The target is a YopX protein domain-containing protein from Calditrichota.

Target sequence: MKHTFLYQEGVWKANGIFSDENRQDIEVNGQMDIRHVKNSWIAESFLEMQLKEPVQIMNRYQIDVPETEQPFLSWTALNMALGPTKGHFVVVGDTIFSLFQTSDGQRGSESFRKIDDQHYHNKGFLIENDKVVSCWEIGWKKNNAE

Starting antibody Fv, numbered sequentially along its heavy (H:) and light (L:) chains: VH: EVQLVESGGGLVKPGGSLKLSCTASGFDFRYFPFSWVRQTPEKRLEWVAFIRTRGKSKYYPDTVKGRFTISRDNAENTLYLQMSSLKSEDTAIYYCARANFLAMDYWGLGTTLTVSS VL: DIQMTQSPSSLSASLGGRVTITCKASQDVFKYLAWYQHKPGKGPRLLIHYASNLKPGIPSRFSGSGSGRDYSFSISNLEPEDVATYYCLQYLNFQSFGAGTKLELK

Predicted complex (target, then binder):
Amino acid sequence: MKHTFLYQEGVWKANGIFSDENRQDIEVNGQMDIRHVKNSWIAESFLEMQLKEPVQIMNRYQIDVPETEQPFLSWTALNMALGPTKGHFVVVGDTIFSLFQTSDGQRGSESFRKIDDQHYHNKGFLIENDKVVSCWEIGWKKNNAE
Amino acid sequence: EVQLVESGGGLVKPGGSLKLSCTASGFDFRYFPFSWVRQTPEKRLEWVAFIRTRGKSKYYPDTVKGRFTISRDNAENTLYLQMSSLKSEDTAIYYCARANFLAMDYWGLGTTLTVSS
Amino acid sequence: DIQMTQSPSSLSASLGGRVTITCKASQDVFKYLAWYQHKPGKGPRLLIHYASNLKPGIPSRFSGSGSGRDYSFSISNLEPEDVATYYCLQYLNFQSFGAGTKLELK
């Protein structure tokens, strides 16, 4: 299985929902820009939660891609809502899994399941003190022009 | 309308303490991190504290670490800055700033702290 | 940790003119660079984020550019309301401001 999300440069549009302990089914939209540089992939996401005053979230992922093939890829990210985070991507068949931890000790997991070369379905959740505190479902669609 | 209103500034002697407040309205306070930023008499802007949405992660520059404590009460839509061991160098206008998109998009009008004997 | 060197410290320019202010970071800030306008008695006002993105509601005569360590901010068609002090901010790793640039009209 060859993946396109993260594995190819390009821009992906996001549309989905986010829920937490305070609110259910908040609409989320935005994009992620993926670039490949020497020994790293850089993914920058700009997402907006559609509240009365929209909440804008920006992530900058740095994914380490060593010269030798590895069973997983390590990454770090900056996120103002969650703080610095670190984690791993692991490919299993049609799905890219992620396990990660925030600087506050919250832990999360998400999946990016390939639908086709231009569409992925992303589900995730965040845990604190053995309780799920937030979850999301996001559709990612690759821009045709790049 | 987004509003941030600082209060609690005043005149304090060196070594004293003071607590600043910032009351927020017009948005869901729970979803935004906040900073305290001060403007010195020399017109420099200096970040002095940052707090994430849940109030557990707090960050400070070395110049104030151990002397200042940022906190938030999400039920009361209020941000605080507890300052102790105040020095003349802490004299400034203190601003409450809402963080958004990794930058600060709304600021209050500020509250003035003067540290003088 | 990240130092911002802003120049010039002051500017004097005519109405309708154009000015440019620069900031140099001590290391790459990957376009996590914002520009603020500050007037006495008011809080700072965000003009530009991510090096070049104009905040909604800010006039297009304000602009920003740059990458890596080197960033520029310009005001065209200067108006009396543009008299203010301007600051850059890096926000890649916490927050560091430039020293500021005071803009005056001739």

All structures and binding effects here come from computation, not measurement.

## Mutant 1

Problem: What does H:Leu102→Gly do in CDR-H3?

Solution: Predicted binding is improved, and this mutant becomes the working design. The leucine makes no steady contact, and glycine only grazes target Met80. Elsewhere, H:Asn100 gains a hydrogen bond to the target's Pro54 backbone and H:Phe32 reaches target Glu53, while H:Phe101 leaves target Phe46. Removing bulk may let the loop settle closer.

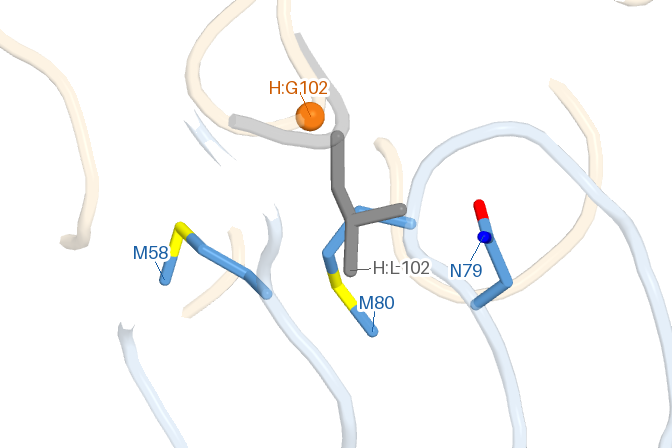
H:Leu102→Gly near target Met58, Asn79 and Met80, with the old side chain gray, the new one orange and target residues blue. Dashes in these pictures mark polar contacts in a single prediction; the text goes by what most predictions agree on, which may be fewer bonds.

## Mutant 2

Problem: How does H:Ser57→His/L:Tyr50→Asp, in CDR-H2 and CDR-L2, fare?

Solution: It scores far below the working design and yields no reliable pose. H:Ser57 normally hydrogen-bonds to target Asp104, while L:Tyr50 hydrogen-bonds to target Glu44 and rests against Met58. Aspartate could repel Glu44, and histidine may be too bulky, but their effects cannot be separated.

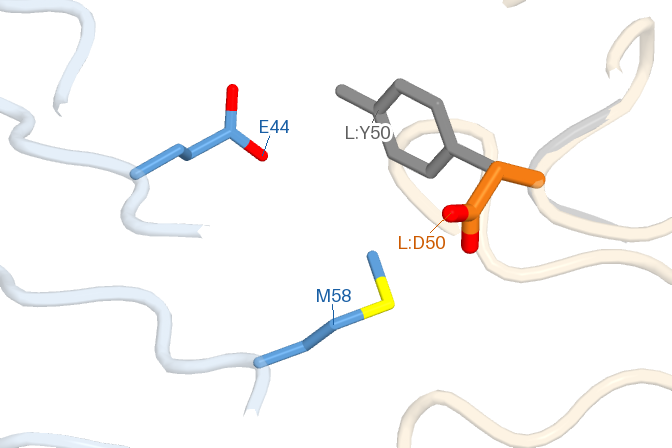
L:Tyr50→Asp, laid onto the earlier pose, with target Glu44 and Met58.

## Mutant 3

Problem: What follows from H:Tyr31→Arg/L:Phe94→Tyr, in CDR-H1 and CDR-L3?

Solution: Predicted binding is greatly reduced, and the complex cannot be modelled with confidence. H:Tyr31 hydrogen-bonds to target Asp20 and nestles among Arg23, Ile26, Met49 and Leu51, whereas L:Phe94 has no lasting contact. Arginine plausibly suits that largely hydrophobic patch poorly, though neither mutation is tested alone.

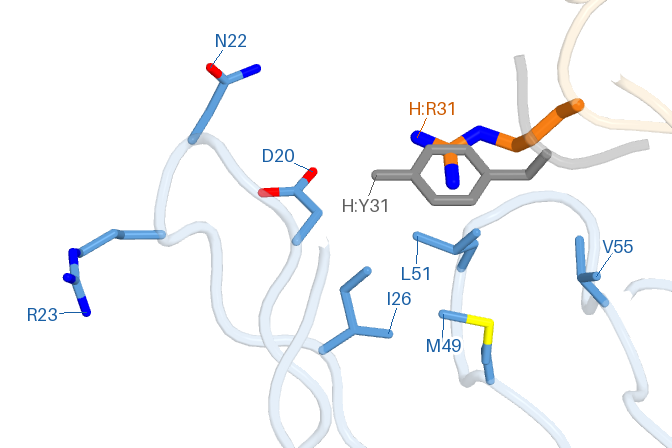
H:Tyr31→Arg with target Asp20, Arg23, Ile26, Met49 and Leu51.

## Mutant 4

Problem: Does H:Phe32→Asn/L:Phe30→Tyr, in CDR-H1 and CDR-L1, alter predicted binding?

Solution: It is essentially unchanged, and the working design stays. H:Phe32 lies against target Glu53 and Val55, while asparagine only brushes Val55. Tyrosine at L:30 leans on target Arg60 as phenylalanine does. The ring at H:32 seems dispensable, unless the mutations offset each other.

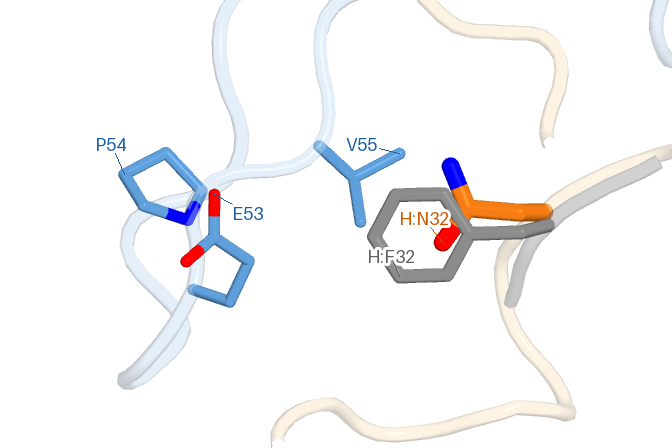
H:Phe32→Asn with target Glu53, Pro54 and Val55.

## Mutant 5

Problem: What happens with L:Leu92→Phe/L:Asn93→Ile in CDR-L3?

Solution: The mutant scores about level with the working design and is not kept. Phenylalanine takes over leucine's hydrophobic contact with target Leu78, and neither residue at L:93 engages the target steadily. Other contacts shift without net effect: H:Arg52 trades its salt bridge with target Asp104 for a hydrogen bond to the Met80 backbone, and L:Tyr32 loses its bond to target Glu44.

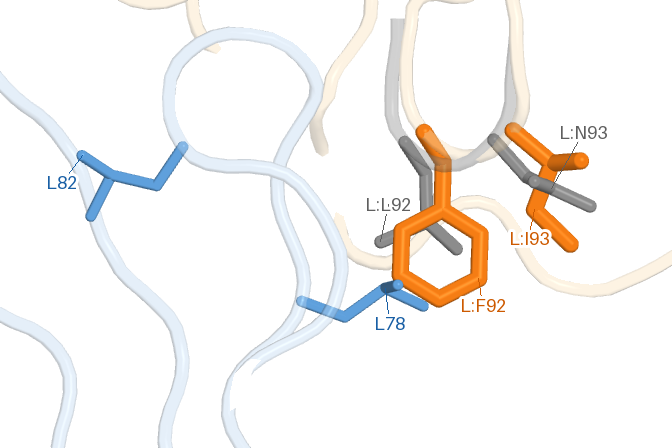
L:Leu92→Phe/L:Asn93→Ile with target Leu78 and Leu82.

## Mutant 6

Problem: What is the effect of H:Arg98→Asp in CDR-H3?

Solution: This mutation is expected to reduce affinity sharply, and no dependable pose emerges. The arginine forms a salt bridge with target Glu53. Aspartate cannot, and would probably repel that carboxylate.

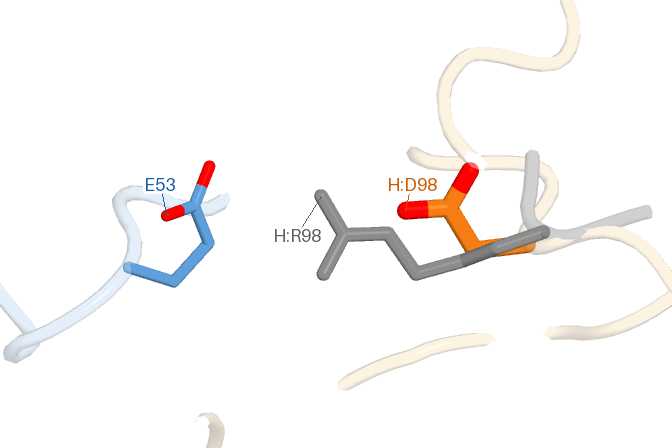
H:Arg98→Asp with target Glu53.

## Mutant 7

Problem: How does H:Phe32→Asn/H:Gly102→Arg, in CDR-H1 and CDR-H3, compare?

Solution: The modelled interaction gets much weaker. Arginine forms a salt bridge with target Glu48 and touches Gln56, but H:Asn100 loses its bond to the target's Pro54 backbone. Asparagine at H:32 again just skims target Val55. Since mutant 4 tolerates it, arginine is the likelier cause; like leucine, it may crowd the loop.

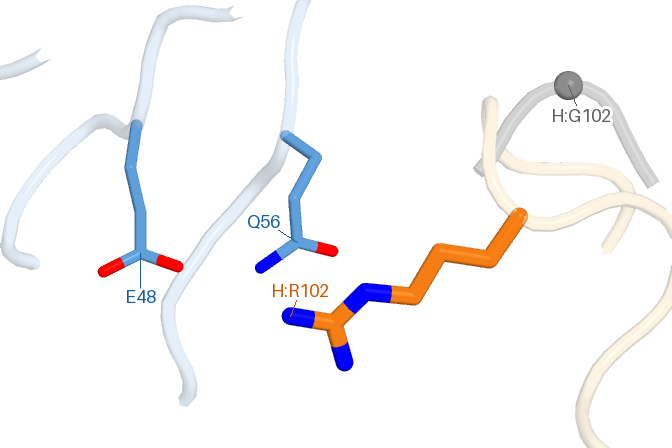
H:Gly102→Arg with target Glu48 and Gln56, the old binder laid onto the new pose.

## Mutant 8

Problem: What comes of H:Phe50→Glu/L:Tyr50→Ile, in CDR-H2 and CDR-L2?

Solution: The pair scores far below the working design, with no trustworthy pose. H:Phe50 makes only glancing contact with target Ala81, but glutamate may bring an unpaired charge there. Isoleucine cannot reproduce the hydrogen bond from L:Tyr50 to target Glu44. Either mutation could be responsible.

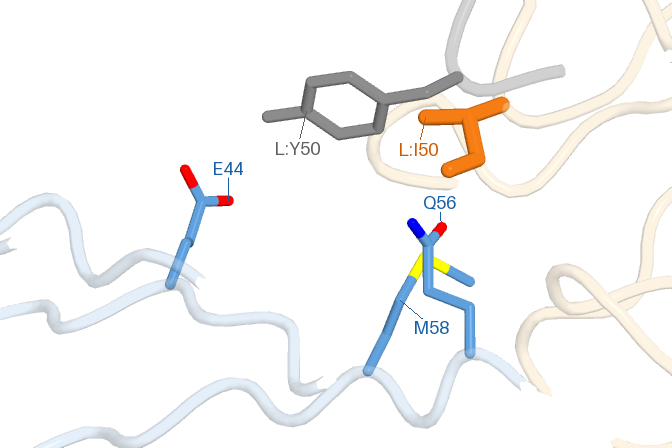
L:Tyr50→Ile with target Glu44, Gln56 and Met58.

## Mutant 9

Problem: What does H:Tyr31→Phe/L:Phe94→Trp do in CDR-H1 and CDR-L3?

Solution: Predicted binding is strongly reduced. Phenylalanine at H:31 keeps target Met49 and Leu51 and adds Val55, but loses Arg23, Ile26 and the hydrogen bond to Asp20. Tryptophan reaches target Met80, while L:Tyr32 loses its bond to target Glu44. The H:31 hydroxyl may matter, although L:94 also changes both here and in mutant 3.

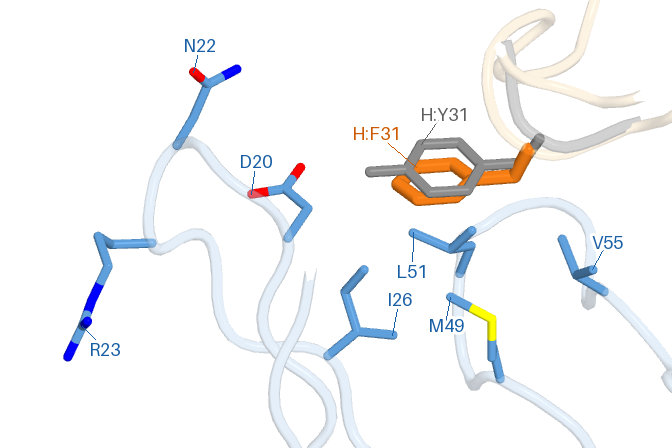
H:Tyr31→Phe with target Asp20, Arg23, Ile26, Met49, Leu51 and Val55.

## Mutant 10

Problem: How does L:Leu92→Phe in CDR-L3 behave alone?

Solution: Predicted binding holds about steady, so leucine stays. Both side chains sit against target Leu78, and the larger ring appears to add nothing.

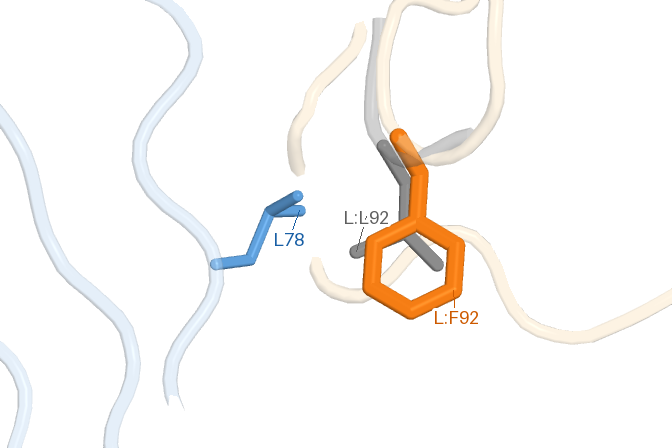
L:Leu92→Phe with target Leu78.

## Mutant 11

Problem: What results from H:Asp28→Leu in CDR-H1?

Solution: The modelled interaction gets far weaker, leaving the pose uncertain. Aspartate makes a salt bridge with target Arg23, which leucine cannot supply. That charge may be especially useful because the binder's positive H:Arg30 is also close to Arg23.

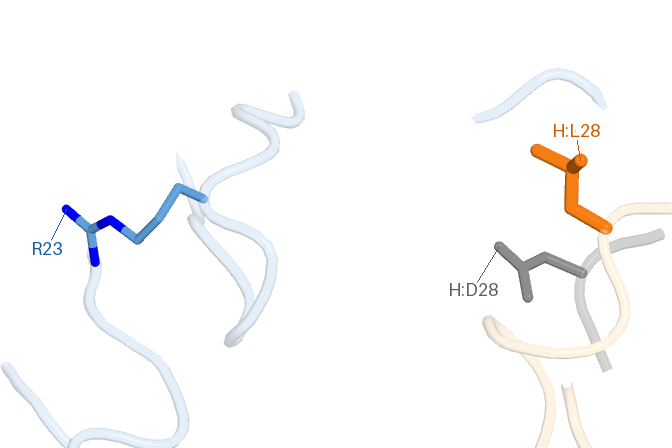
H:Asp28→Leu with target Arg23.

## Mutant 12

Problem: How does H:Lys58→Ile/H:Ala99→Val, in CDR-H2 and CDR-H3, fare?

Solution: The pair is expected to enhance affinity and joins the working design. Neither position touches the target steadily, before or after. H:Pro33 loses contact with target Ala81, and H:Arg52 loses its salt bridge with target Asp104. The contacts do not explain the gain, and neither mutation can be credited alone.

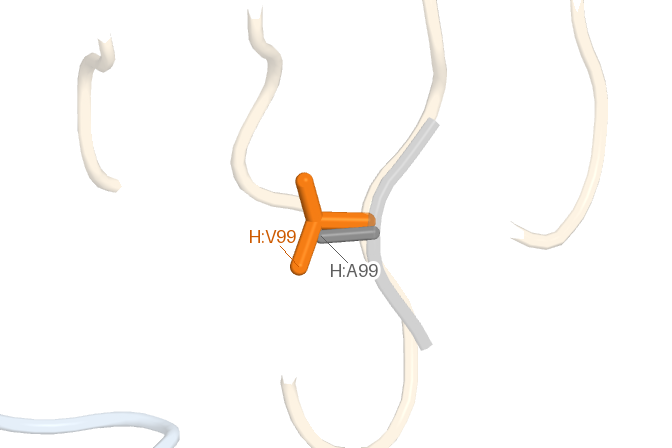
H:Ala99→Val, with no target residue close enough to be drawn.

## Mutant 13

Problem: What is the effect of L:Phe30→Glu in CDR-L1?

Solution: It scores below the working design, although glutamate stays against target Arg60 and adds a salt bridge to it. An aromatic face, which both phenylalanine and tyrosine offer, may suit this arginine better than a charge that is costly to strip of water.

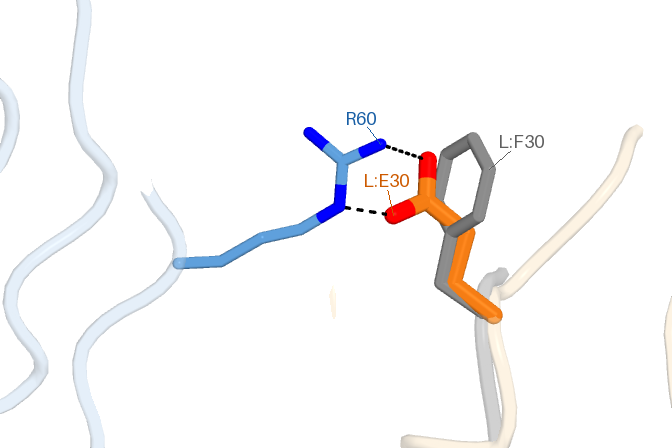
L:Phe30→Glu with target Arg60.

## Mutant 14

Problem: What happens with H:Phe101→Gly in CDR-H3?

Solution: The modelled interaction gets stronger, and the mutation is carried forward. The ring's packing against target Gln56 and Met58 disappears, but the backbone-to-backbone hydrogen bond with Gln56 remains. Glycine may let the loop meet this target strand with less strain.

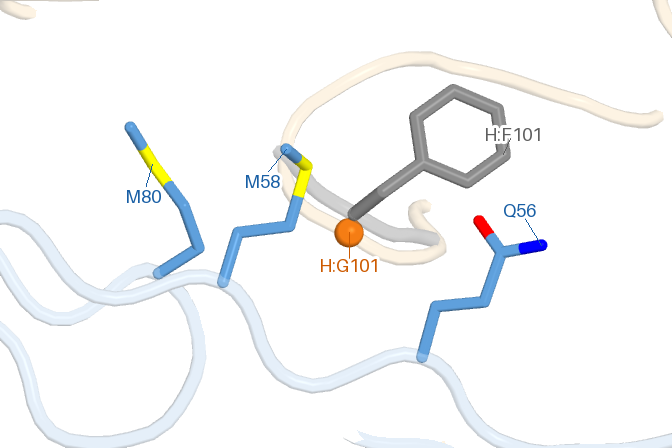
H:Phe101→Gly with target Gln56, Met58 and Met80.

## Mutant 15

Problem: What follows from H:Asn100→His in CDR-H3?

Solution: Predicted binding is greatly reduced. Histidine keeps the hydrogen bonds to the target backbone at Pro54 and Gln56 and adds contact with Val55. However, H:Val2 and H:Phe27 leave target Glu53, the like-charged H:Asp105 approaches it, and H:Asp28 loses its salt bridge with target Arg23. The larger ring probably shifts the binder, and a new bond from H:Tyr59 to target Ser103 does not compensate.

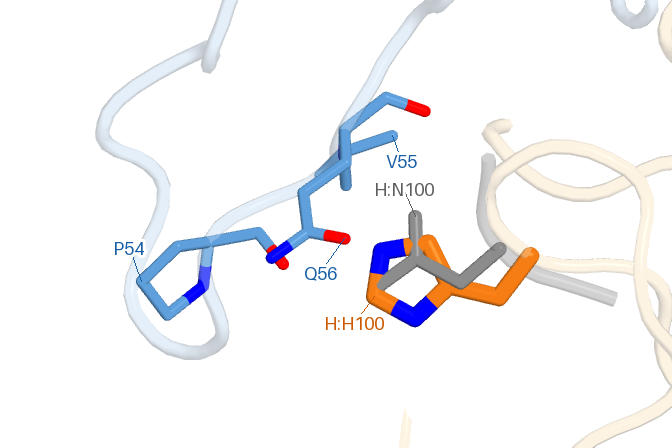
H:Asn100→His with target Pro54, Val55 and Gln56.

## What the predictions favor

The best design is mutant 14, which carries H:Lys58→Ile/H:Ala99→Val/H:Phe101→Gly/H:Leu102→Gly. It scores far above the starting design, and its interface is predicted with confidence.

Final sequence: VH: EVQLVESGGGLVKPGGSLKLSCTASGFDFRYFPFSWVRQTPEKRLEWVAFIRTRGKSIYYPDTVKGRFTISRDNAENTLYLQMSSLKSEDTAIYYCARVNGGAMDYWGLGTTLTVSS VL: DIQMTQSPSSLSASLGGRVTITCKASQDVFKYLAWYQHKPGKGPRLLIHYASNLKPGIPSRFSGSGSGRDYSFSISNLEPEDVATYYCLQYLNFQSFGAGTKLELK

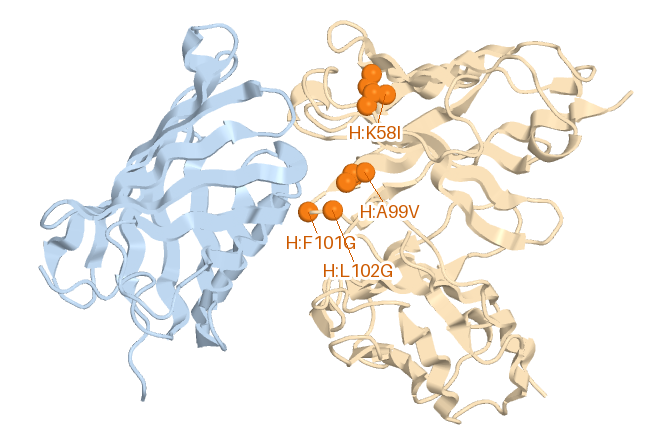
The final complex, with the target pale blue, the binder pale orange and side chains that differ from the start as orange spheres.

The predictions favor a compact CDR-H3 along the target's Pro54–Gln56 stretch, with asparagine at H:100 and glycine at H:101 and H:102. They also favor an acid at H:28 for target Arg23, a base at H:98 for target Glu53, and an aromatic ring at L:30 for target Arg60. Leucine and phenylalanine serve equally at L:92 against target Leu78.

Tyrosine appears preferred at H:31, between target Asp20 and the Met49/Leu51 patch, and at L:50, beside target Glu44, though that evidence comes only from paired mutations. Isoleucine at H:58 and valine at H:99 are favored together. H:Arg54 and H:Lys56 form salt bridges with target Glu128 but remain untested.

The predictions argue against bulk at H:100–102, against breaking the charge pairs at H:28 and H:98, and against assuming that a new salt bridge is a gain.